# Designing a minibinder against a gammaproteobacterial N-acetyltransferase

The target was an N-acetyltransferase from Gammaproteobacteria, or possibly one domain of it.

Target sequence: MSSYTLRFVTFDEIYLAKSWGWLNDVEIKKLTNTPDFTQMQQRAFFDSLPRDDYKVWGMECNDFPIGVVGLKKITSSSAEYFGYIGEKNYWGKGLFTSILDFIRLEAKRLDINLIYLNVCSDNQRAIRAYQREGFIVSTQRDDLIEMTMRVA

Starting binder, 68 residues: MPATLLSRTYTYEYDEDGNVVGMTAHIELDVEPNDPDDPFYIDNEFDDYFEEEYGDEYRRARRRRRRR

Backbone model:
């Protein structure tokens, strides 16, 4: 029996420090399409918060920081989903459905009716996983597929 | 052996007006799962800021990363 308690918390200095480690991992850099960056650049990002069109949370599982989730390019009707699990031993645990339930709750609080994402066209496993969660393919541009999900 | 979902429940935090302001997910499975096809990873937290700050140079760097 495995038990997970997943919480969504303020993205603070703890998560800034953890994300340095996560996003400098070669595998995670590839999965998140993250170019090389410096600590100065990361600090500048953090100091730019809060922003009206952007929200970010830390994800905590069993009292342990595991990743980041958020919404960017927030308008009166739509936002783009982003996120990753940085702690690899929490991959493959079925957490994504609950992460999306949190994002749908936040979208409702923001009065948004559309969530979208962009995924590489050759990542068919991710596309199928997003389709299972209610995303549908909208458009394709170059090597990226845009998928959308309506929020009631 | 594939994991079987036993339960997925949510507890909510409310403010004084009754609005939901937090969510905690409680997930129970019969065995420890390890599904390699469950990787929901899209972008990093600073992507939007770097696009604004560094413009086309950042966008090109991201395209190169994707094609590697």
């Amino acid at each position: 029996m495995s038990s997970y308690t997943l919480r969504f918390v303020t993205f603070d200095e703890i998560y800034l420090a953890k994300s340095w480690g996560w996003l400098n991992d070669v595998e995670i850099k590839k999965l998140t399409n993250t170019p090389d960056f410096t600590q100065m650049q990361q600090r500048a990002f953090f100091d730019s918060l809060p922003r009206d069109d952007y929200k970010v949370w830390g994800m905590e599982c069993n009292d342990f920081p595991i990743g980041v989730v958020g919404l960017k390019k927030i308008t009166s009707s739509s936002a783009e989903y982003f996120g990753y699990i940085g702690e690899k031993n929490y991959w493959g645990k079925g957490l994504f459905t609950s992460i999306l339930d949190f994002i749908r709750l936040e979208a409702k609080r923001l009065d948004i009716n559309l969530i979208y994402l962009n995924v590489c066209s050759d990542n068919q496993r991710a596309i199928r996983a997003y389709q299972r969660e209610g995303f549908i393919v909208s458009t394709q541009r170059d090597d990226l597929i845009e998928m959308t999900m309506r929020v009631a | 052996m594939p994991a079987t979902l036993l339960s997925r429940t949510y507890t909510y935090e409310y403010d004084e007006d009754g609005n939901v302001v937090g969510m905690t997910a409680h997930i129970e499975l019969d065995v420890e799962p390890n599904d390699p096809d469950d990787p929901f990873y899209i972008d990093n937290e600073f992507d939007d800021y770097f696009e604004e700050e560094y413009g086309d140079e950042y966008r090109r760097a991201r395209r190169r990363r994707r094609r590697r």

The site ran from the target's N-terminal strand and the helix around Ser98 to the strand bearing Gly83 and the surface around Pro35 and Phe45. The binder covered it with two strands, a long loop and two helices. All structures described here, and all gains, losses and neutral effects, were computed rather than measured. Each mutant was built on the best design so far, called the parent.

## P39F

Placed in the starting design, P39F seemed favorable to predicted binding. Binder loop residue Pro39 had no stable contact, whereas Phe39 lay against target Leu31, Arg125 and Ala126, probably burying more nonpolar surface. This mutant became the parent.

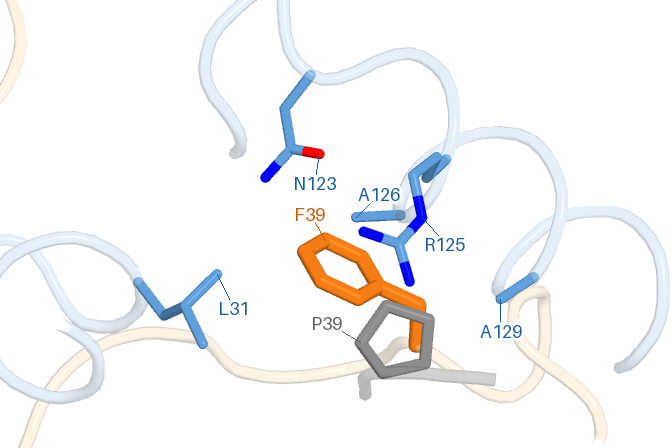
P39F, with the old side chain gray, the new one orange, and target residues including Leu31, Arg125 and Ala126 blue. Dashes in these pictures mark polar contacts in a single prediction; some don't hold up in repeat predictions, and the text doesn't count them.

## R62T

Versus the parent, R62T was predicted to bind worse. Arg62, in the binder's second helix, had hydrogen-bonded to the backbone of target Asn33 and rested on Pro35. Threonine made no lasting contact, presumably for lack of reach.

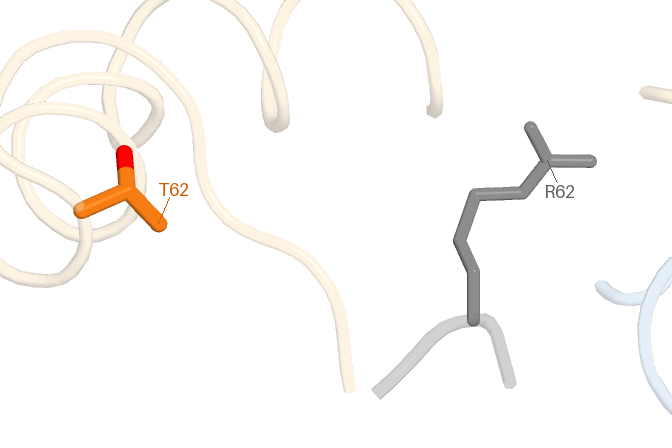
R62T, with the old binder laid onto the new pose.

## E32D

Where E32D was made, modelled affinity climbed. The shorter loop residue kept the hydrogen bonds to target Ser2 and Tyr4 and the salt bridge to Lys93, and added packing against Ser2, suggesting a closer fit. The mutation was carried forward.

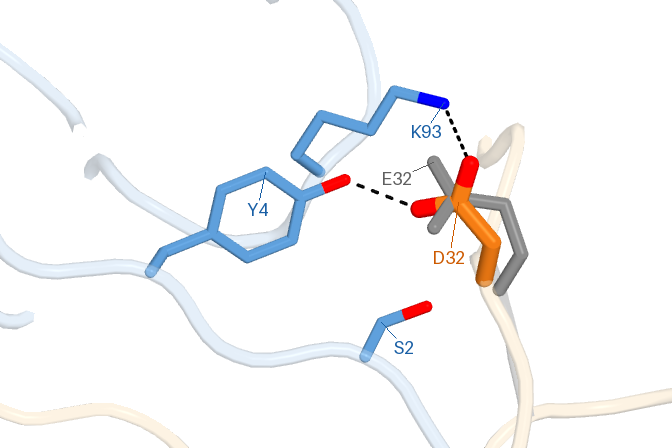
E32D beside target Ser2, Tyr4 and Lys93.

## L29W and D38E

The computed interaction between the target and the L29W/D38E mutant benefited. Binder Trp29 preserved strand pairing with target Ser2 and packing on Tyr4, and newly reached Lys93, hydrogen-bonding to its backbone. Binder Asp38 had bonded to the backbone of target Lys93 and Gly94; Glu38 extended this from Gly92 through Phe96, where amides at the start of a helix likely suit a carboxylate. Both mutations were kept, though their contributions were not separated.

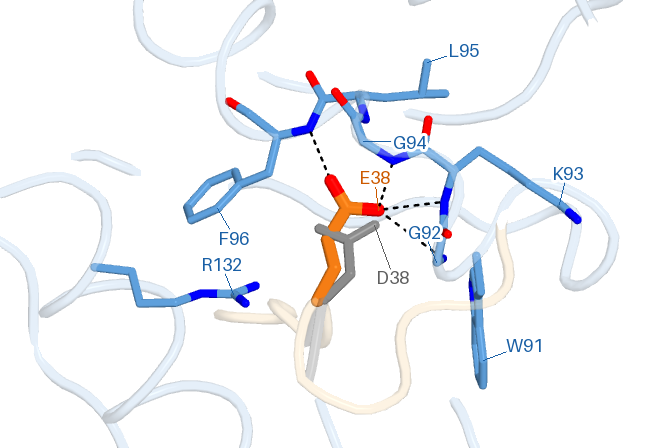
D38E beside target Trp91 through Phe96 and Arg132.

## F50M

F50M was evaluated for its effect on binding, and the prediction was favorable. In the binder's first helix, both side chains leaned on target Gln41, while binder Glu45 gained packing against target Tyr84. The contacts did not clearly explain the gain. This mutant became the parent.

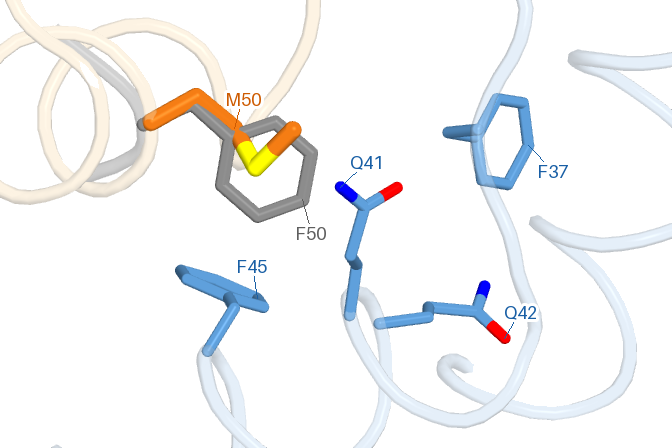
F50M near target Phe37, Gln41, Gln42 and Phe45.

## R65I

The computed guess was that R65I left binding unchanged. Isoleucine removed a positive charge near target Lys29 and gained contact with Lys30 and Pro35, but lost the hydrogen bond to the Thr34 backbone. These effects may have cancelled, and the parent was retained.

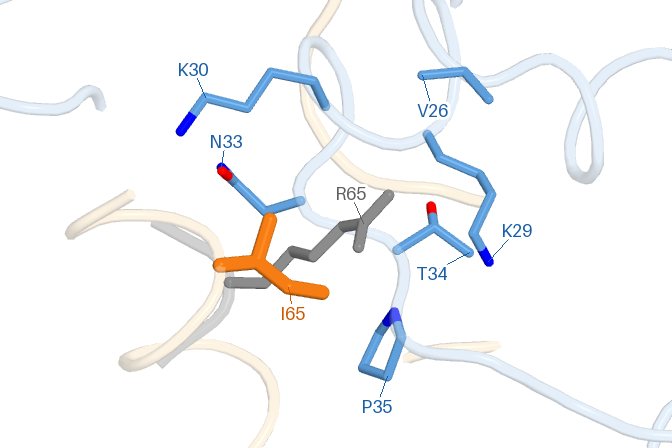
R65I near target Lys29, Lys30 and Asn33 through Pro35.

## F39W and R65L

Together, F39W and R65L seemed inconsequential for predicted binding. Binder Trp39 met the same residues as phenylalanine. Binder Leu65 lay along target Asn33 to Pro35, shedding both arginine's hydrogen bond and its likely repulsion from Lys29. Neither mutation was kept.

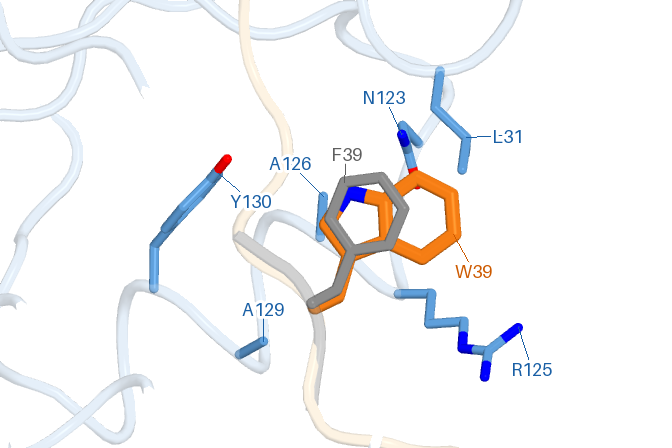
F39W near target Leu31, Arg125 and Ala126.

## V21F

Versus the parent, V21F was expected to bind equally well. Either side chain on the binder's second strand only grazed target Arg109, leaving the ring little to bury. Valine stayed.

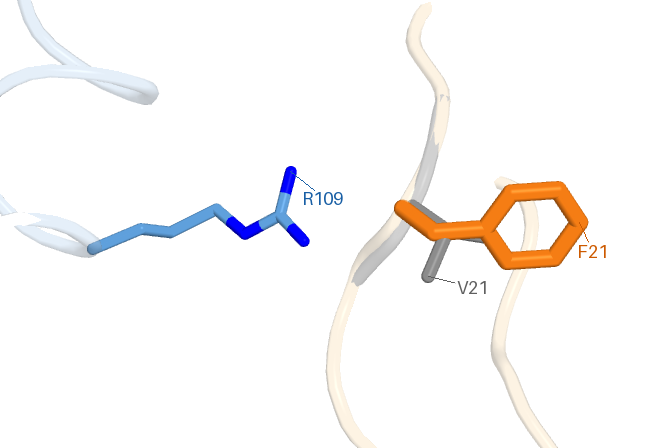
V21F beside target Arg109.

## E45H

With E45H, predicted affinity slipped. Binder loop residue Glu45 sat among target Phe11, Phe45, Val68 and Phe82, hydrogen-bonding to Ser19 and Tyr84. Histidine kept most of this but lost the Ser19 bond and packing against Tyr84, suggesting that glutamate better matched the pocket's polar groups.

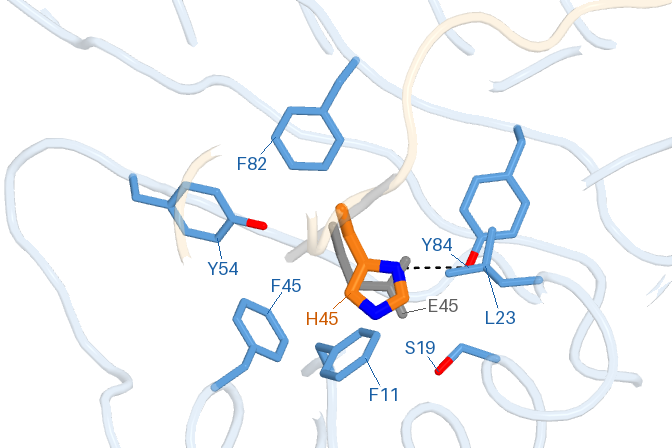
E45H among target Phe11, Ser19, Phe45, Phe82 and Tyr84.

## R62I and R66S

The modelled interaction with the R62I/R66S mutant suffered. Binder Ile62 still touched target Pro35 but lost the hydrogen bonds to the Thr32 and Asn33 backbone. Binder Ser66 bonded to target Asn33, giving up the Asp143 salt bridge and contact with Cys120 and Leu144. Either mutation, or both, could have been responsible.

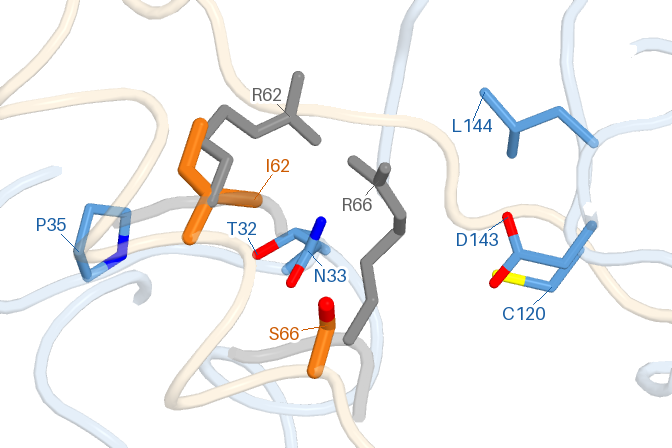
R62I and R66S near target Thr32, Asn33, Pro35 and Asp143.

## I27N

I27N was evaluated, and the predicted effect on binding was strongly unfavorable. Binder Ile27 had paired its backbone with target Tyr4 and packed against Leu95. Asparagine paired with Ser2 instead, though it still hydrogen-bonded to Tyr4, and binder Trp29 lost target Lys93. Removing a hydrophobic, strand-favoring residue apparently shifted the pairing.

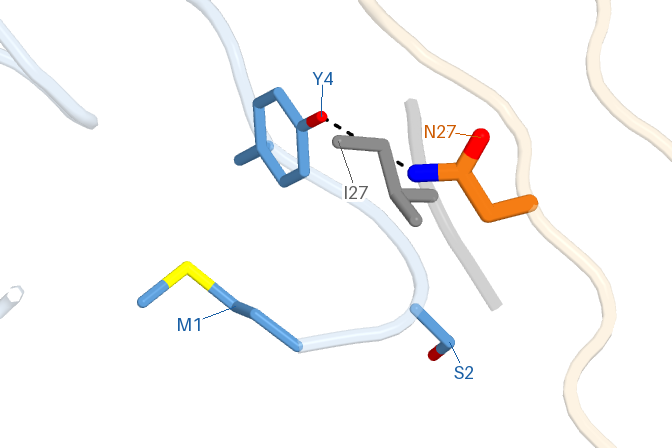
I27N near target Met1, Ser2 and Tyr4, with the old binder laid onto the new pose.

## E45Y

The computed guess was that E45Y weakened binding. Tyrosine kept a hydrogen bond to target Ser19 and reached Leu23 and Gln42, but lost Tyr84. As with histidine, a ring failed to bridge Ser19 and Tyr84, which may have mattered more than added bulk.

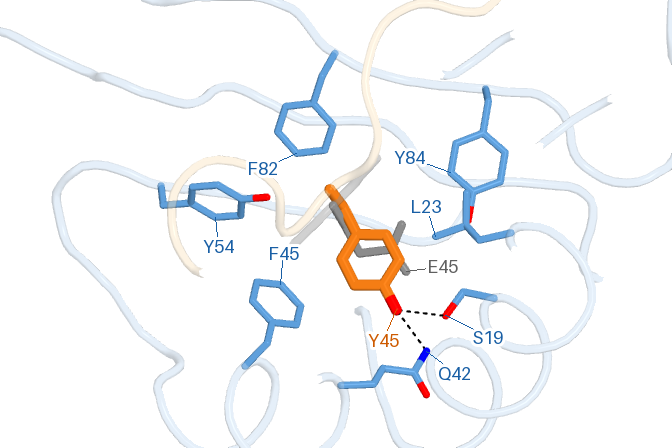
E45Y among target Ser19, Leu23, Gln42 and Tyr84.

## N44F

In the parent, N44F seemed unfavorable to predicted binding. Binder loop residue Asn44 had touched target Leu23 and hydrogen-bonded to Thr34. Phenylalanine lay against Leu23, Thr34 and Pro35, but this packing apparently did not repay the lost bond.

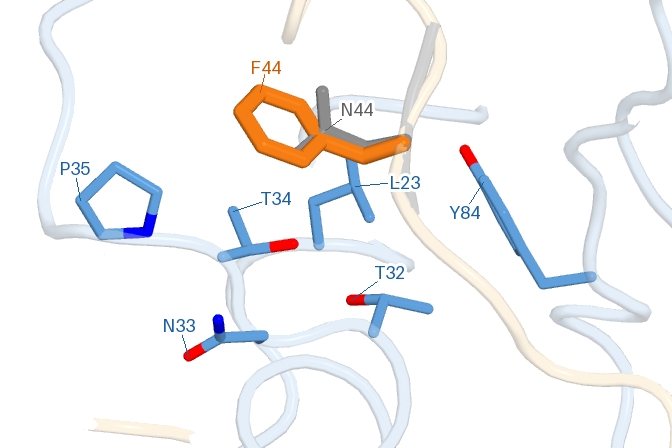
N44F near target Leu23, Thr34 and Pro35.

## F46M

F46M was predicted to bind about as well as the parent. In the binder's first helix, methionine retained target Phe37 and Phe45 and traded Leu23 and Thr34 for Gln42. A flexible nonpolar chain seemed adequate, but was not adopted.

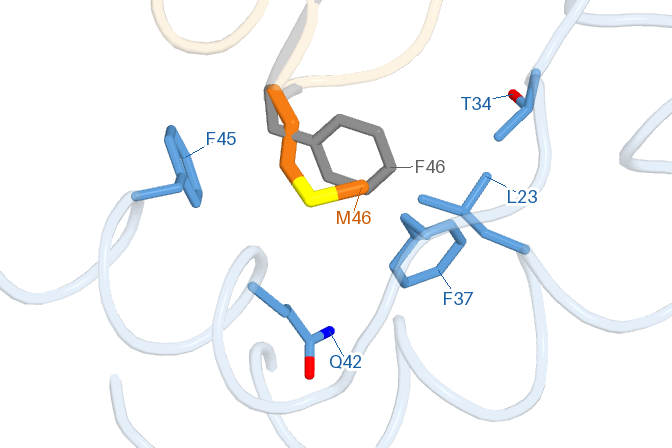
F46M near target Phe37, Gln42 and Phe45.

## N44H

Where N44H was made, computed affinity fell. Histidine contacted target Leu23 and Thr34 but, although polar, did not reproduce the Thr34 hydrogen bond. Together with N44F, this pointed to a need for asparagine's size and bonding geometry.

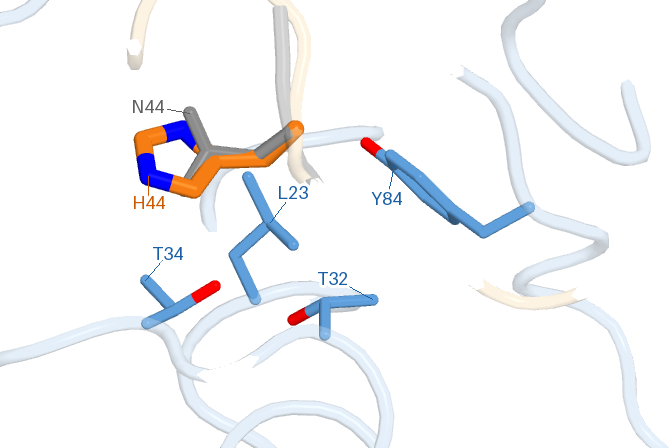
N44H near target Leu23 and Thr34.

## V21K

The predicted interaction with the V21K mutant was essentially unaffected. Lysine, like valine, scarcely reached target Arg109, so the like charges probably stayed apart. The parent was retained.

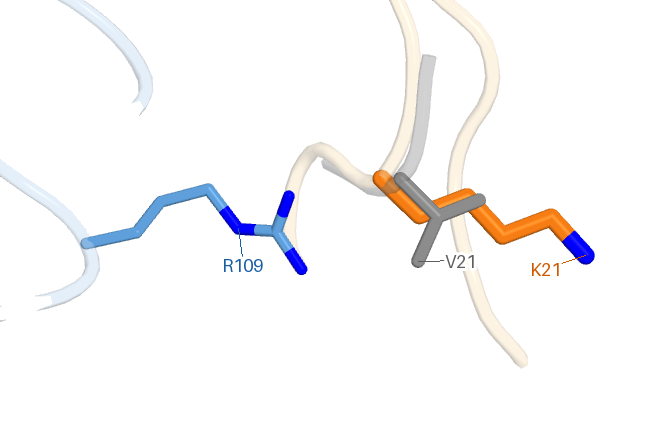
V21K beside target Arg109.

## Y41W and I42W

Y41W and I42W were evaluated together, and the computed call was unfavorable. Binder Trp41 gained target Thr32 but lost Ile85 and Trp91, including the hydrogen bond to the latter. Binder Trp42 kept its backbone bond to target Gly83 but exchanged Phe82, Leu117, Val119 and Tyr130 for Tyr81. One or both indoles may have been too bulky for this stretch of loop.

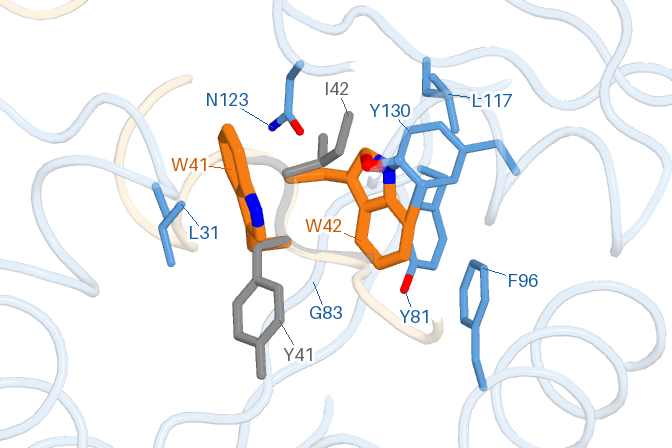
Y41W and I42W among target Leu31, Tyr81, Gly83, Leu117 and Tyr130.

## R8L

The expectation was that R8L weakened binding. Arg8, on the binder's first strand, had hydrogen-bonded to target Ser98 and the Gly94 backbone while lying against Thr97. Leucine merely brushed Ser98, and binder Trp29 also lost target Lys93. This patch probably called for a long hydrogen-bond donor.

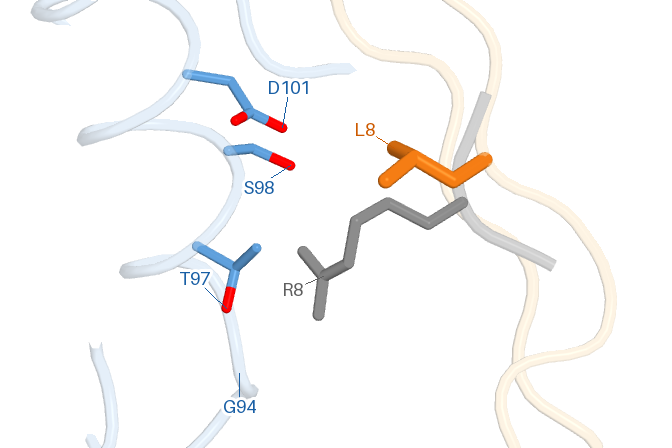
R8L near target Gly94, Thr97 and Ser98.

## R62W

R62W seemed unfavorable to modelled binding. Tryptophan rested on target Asn33 and Pro35 without arginine's hydrogen bonds to the Thr32 and Asn33 backbone. Threonine and isoleucine had also lacked such bonds, suggesting that they outweighed any repulsion from target Lys72.

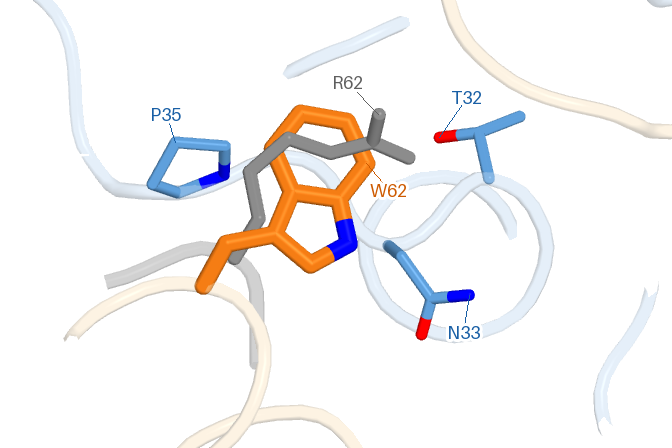
R62W near target Thr32, Asn33 and Pro35.

## The resulting design

The best design carried L29W, E32D, D38E, P39F and F50M. It was predicted to bind far better than the start, with a confidently modelled interface.

Final sequence: MPATLLSRTYTYEYDEDGNVVGMTAHIEWDVDPNDPDEFFYIDNEFDDYMEEEYGDEYRRARRRRRRR

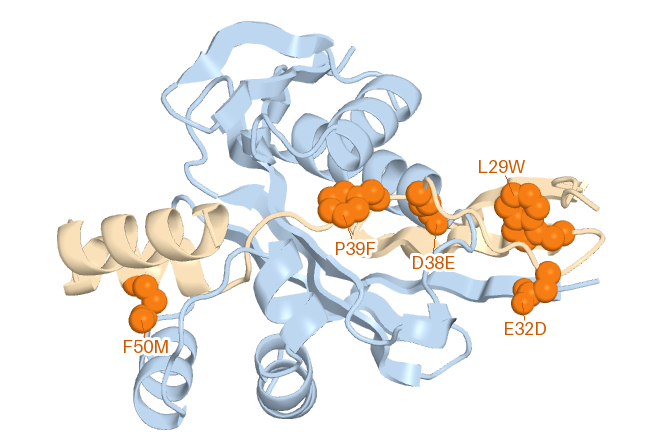
The final complex, with the target pale blue, the binder pale orange and the mutated side chains as orange spheres.

## What this target wants from a binder

The predictions favored a binder strand paired with the target's N-terminus, with hydrophobic Ile27 against target Leu95 and, on the other binder strand, Arg8 bonding to target Gly94 and Ser98. In the binder's loop they favored a short acid at 32, an aromatic ring at 39, Asn44 bonding to target Thr34, and Glu45 bridging target Ser19 and Tyr84. Binder Trp29 and Glu38 were favored as a pair. In the binder's helices, methionine was preferred to phenylalanine at 50, and arginine to each alternative tried at 62.

The predictions argued most strongly against asparagine at binder position 27. They also disfavored leucine at 8, rings at 44 or 45, tryptophans replacing both Tyr41 and Ile42, and removing Arg62 and Arg66 together. Binder positions 21, 46 and 65 tolerated the substitutions tried, without predicted gain.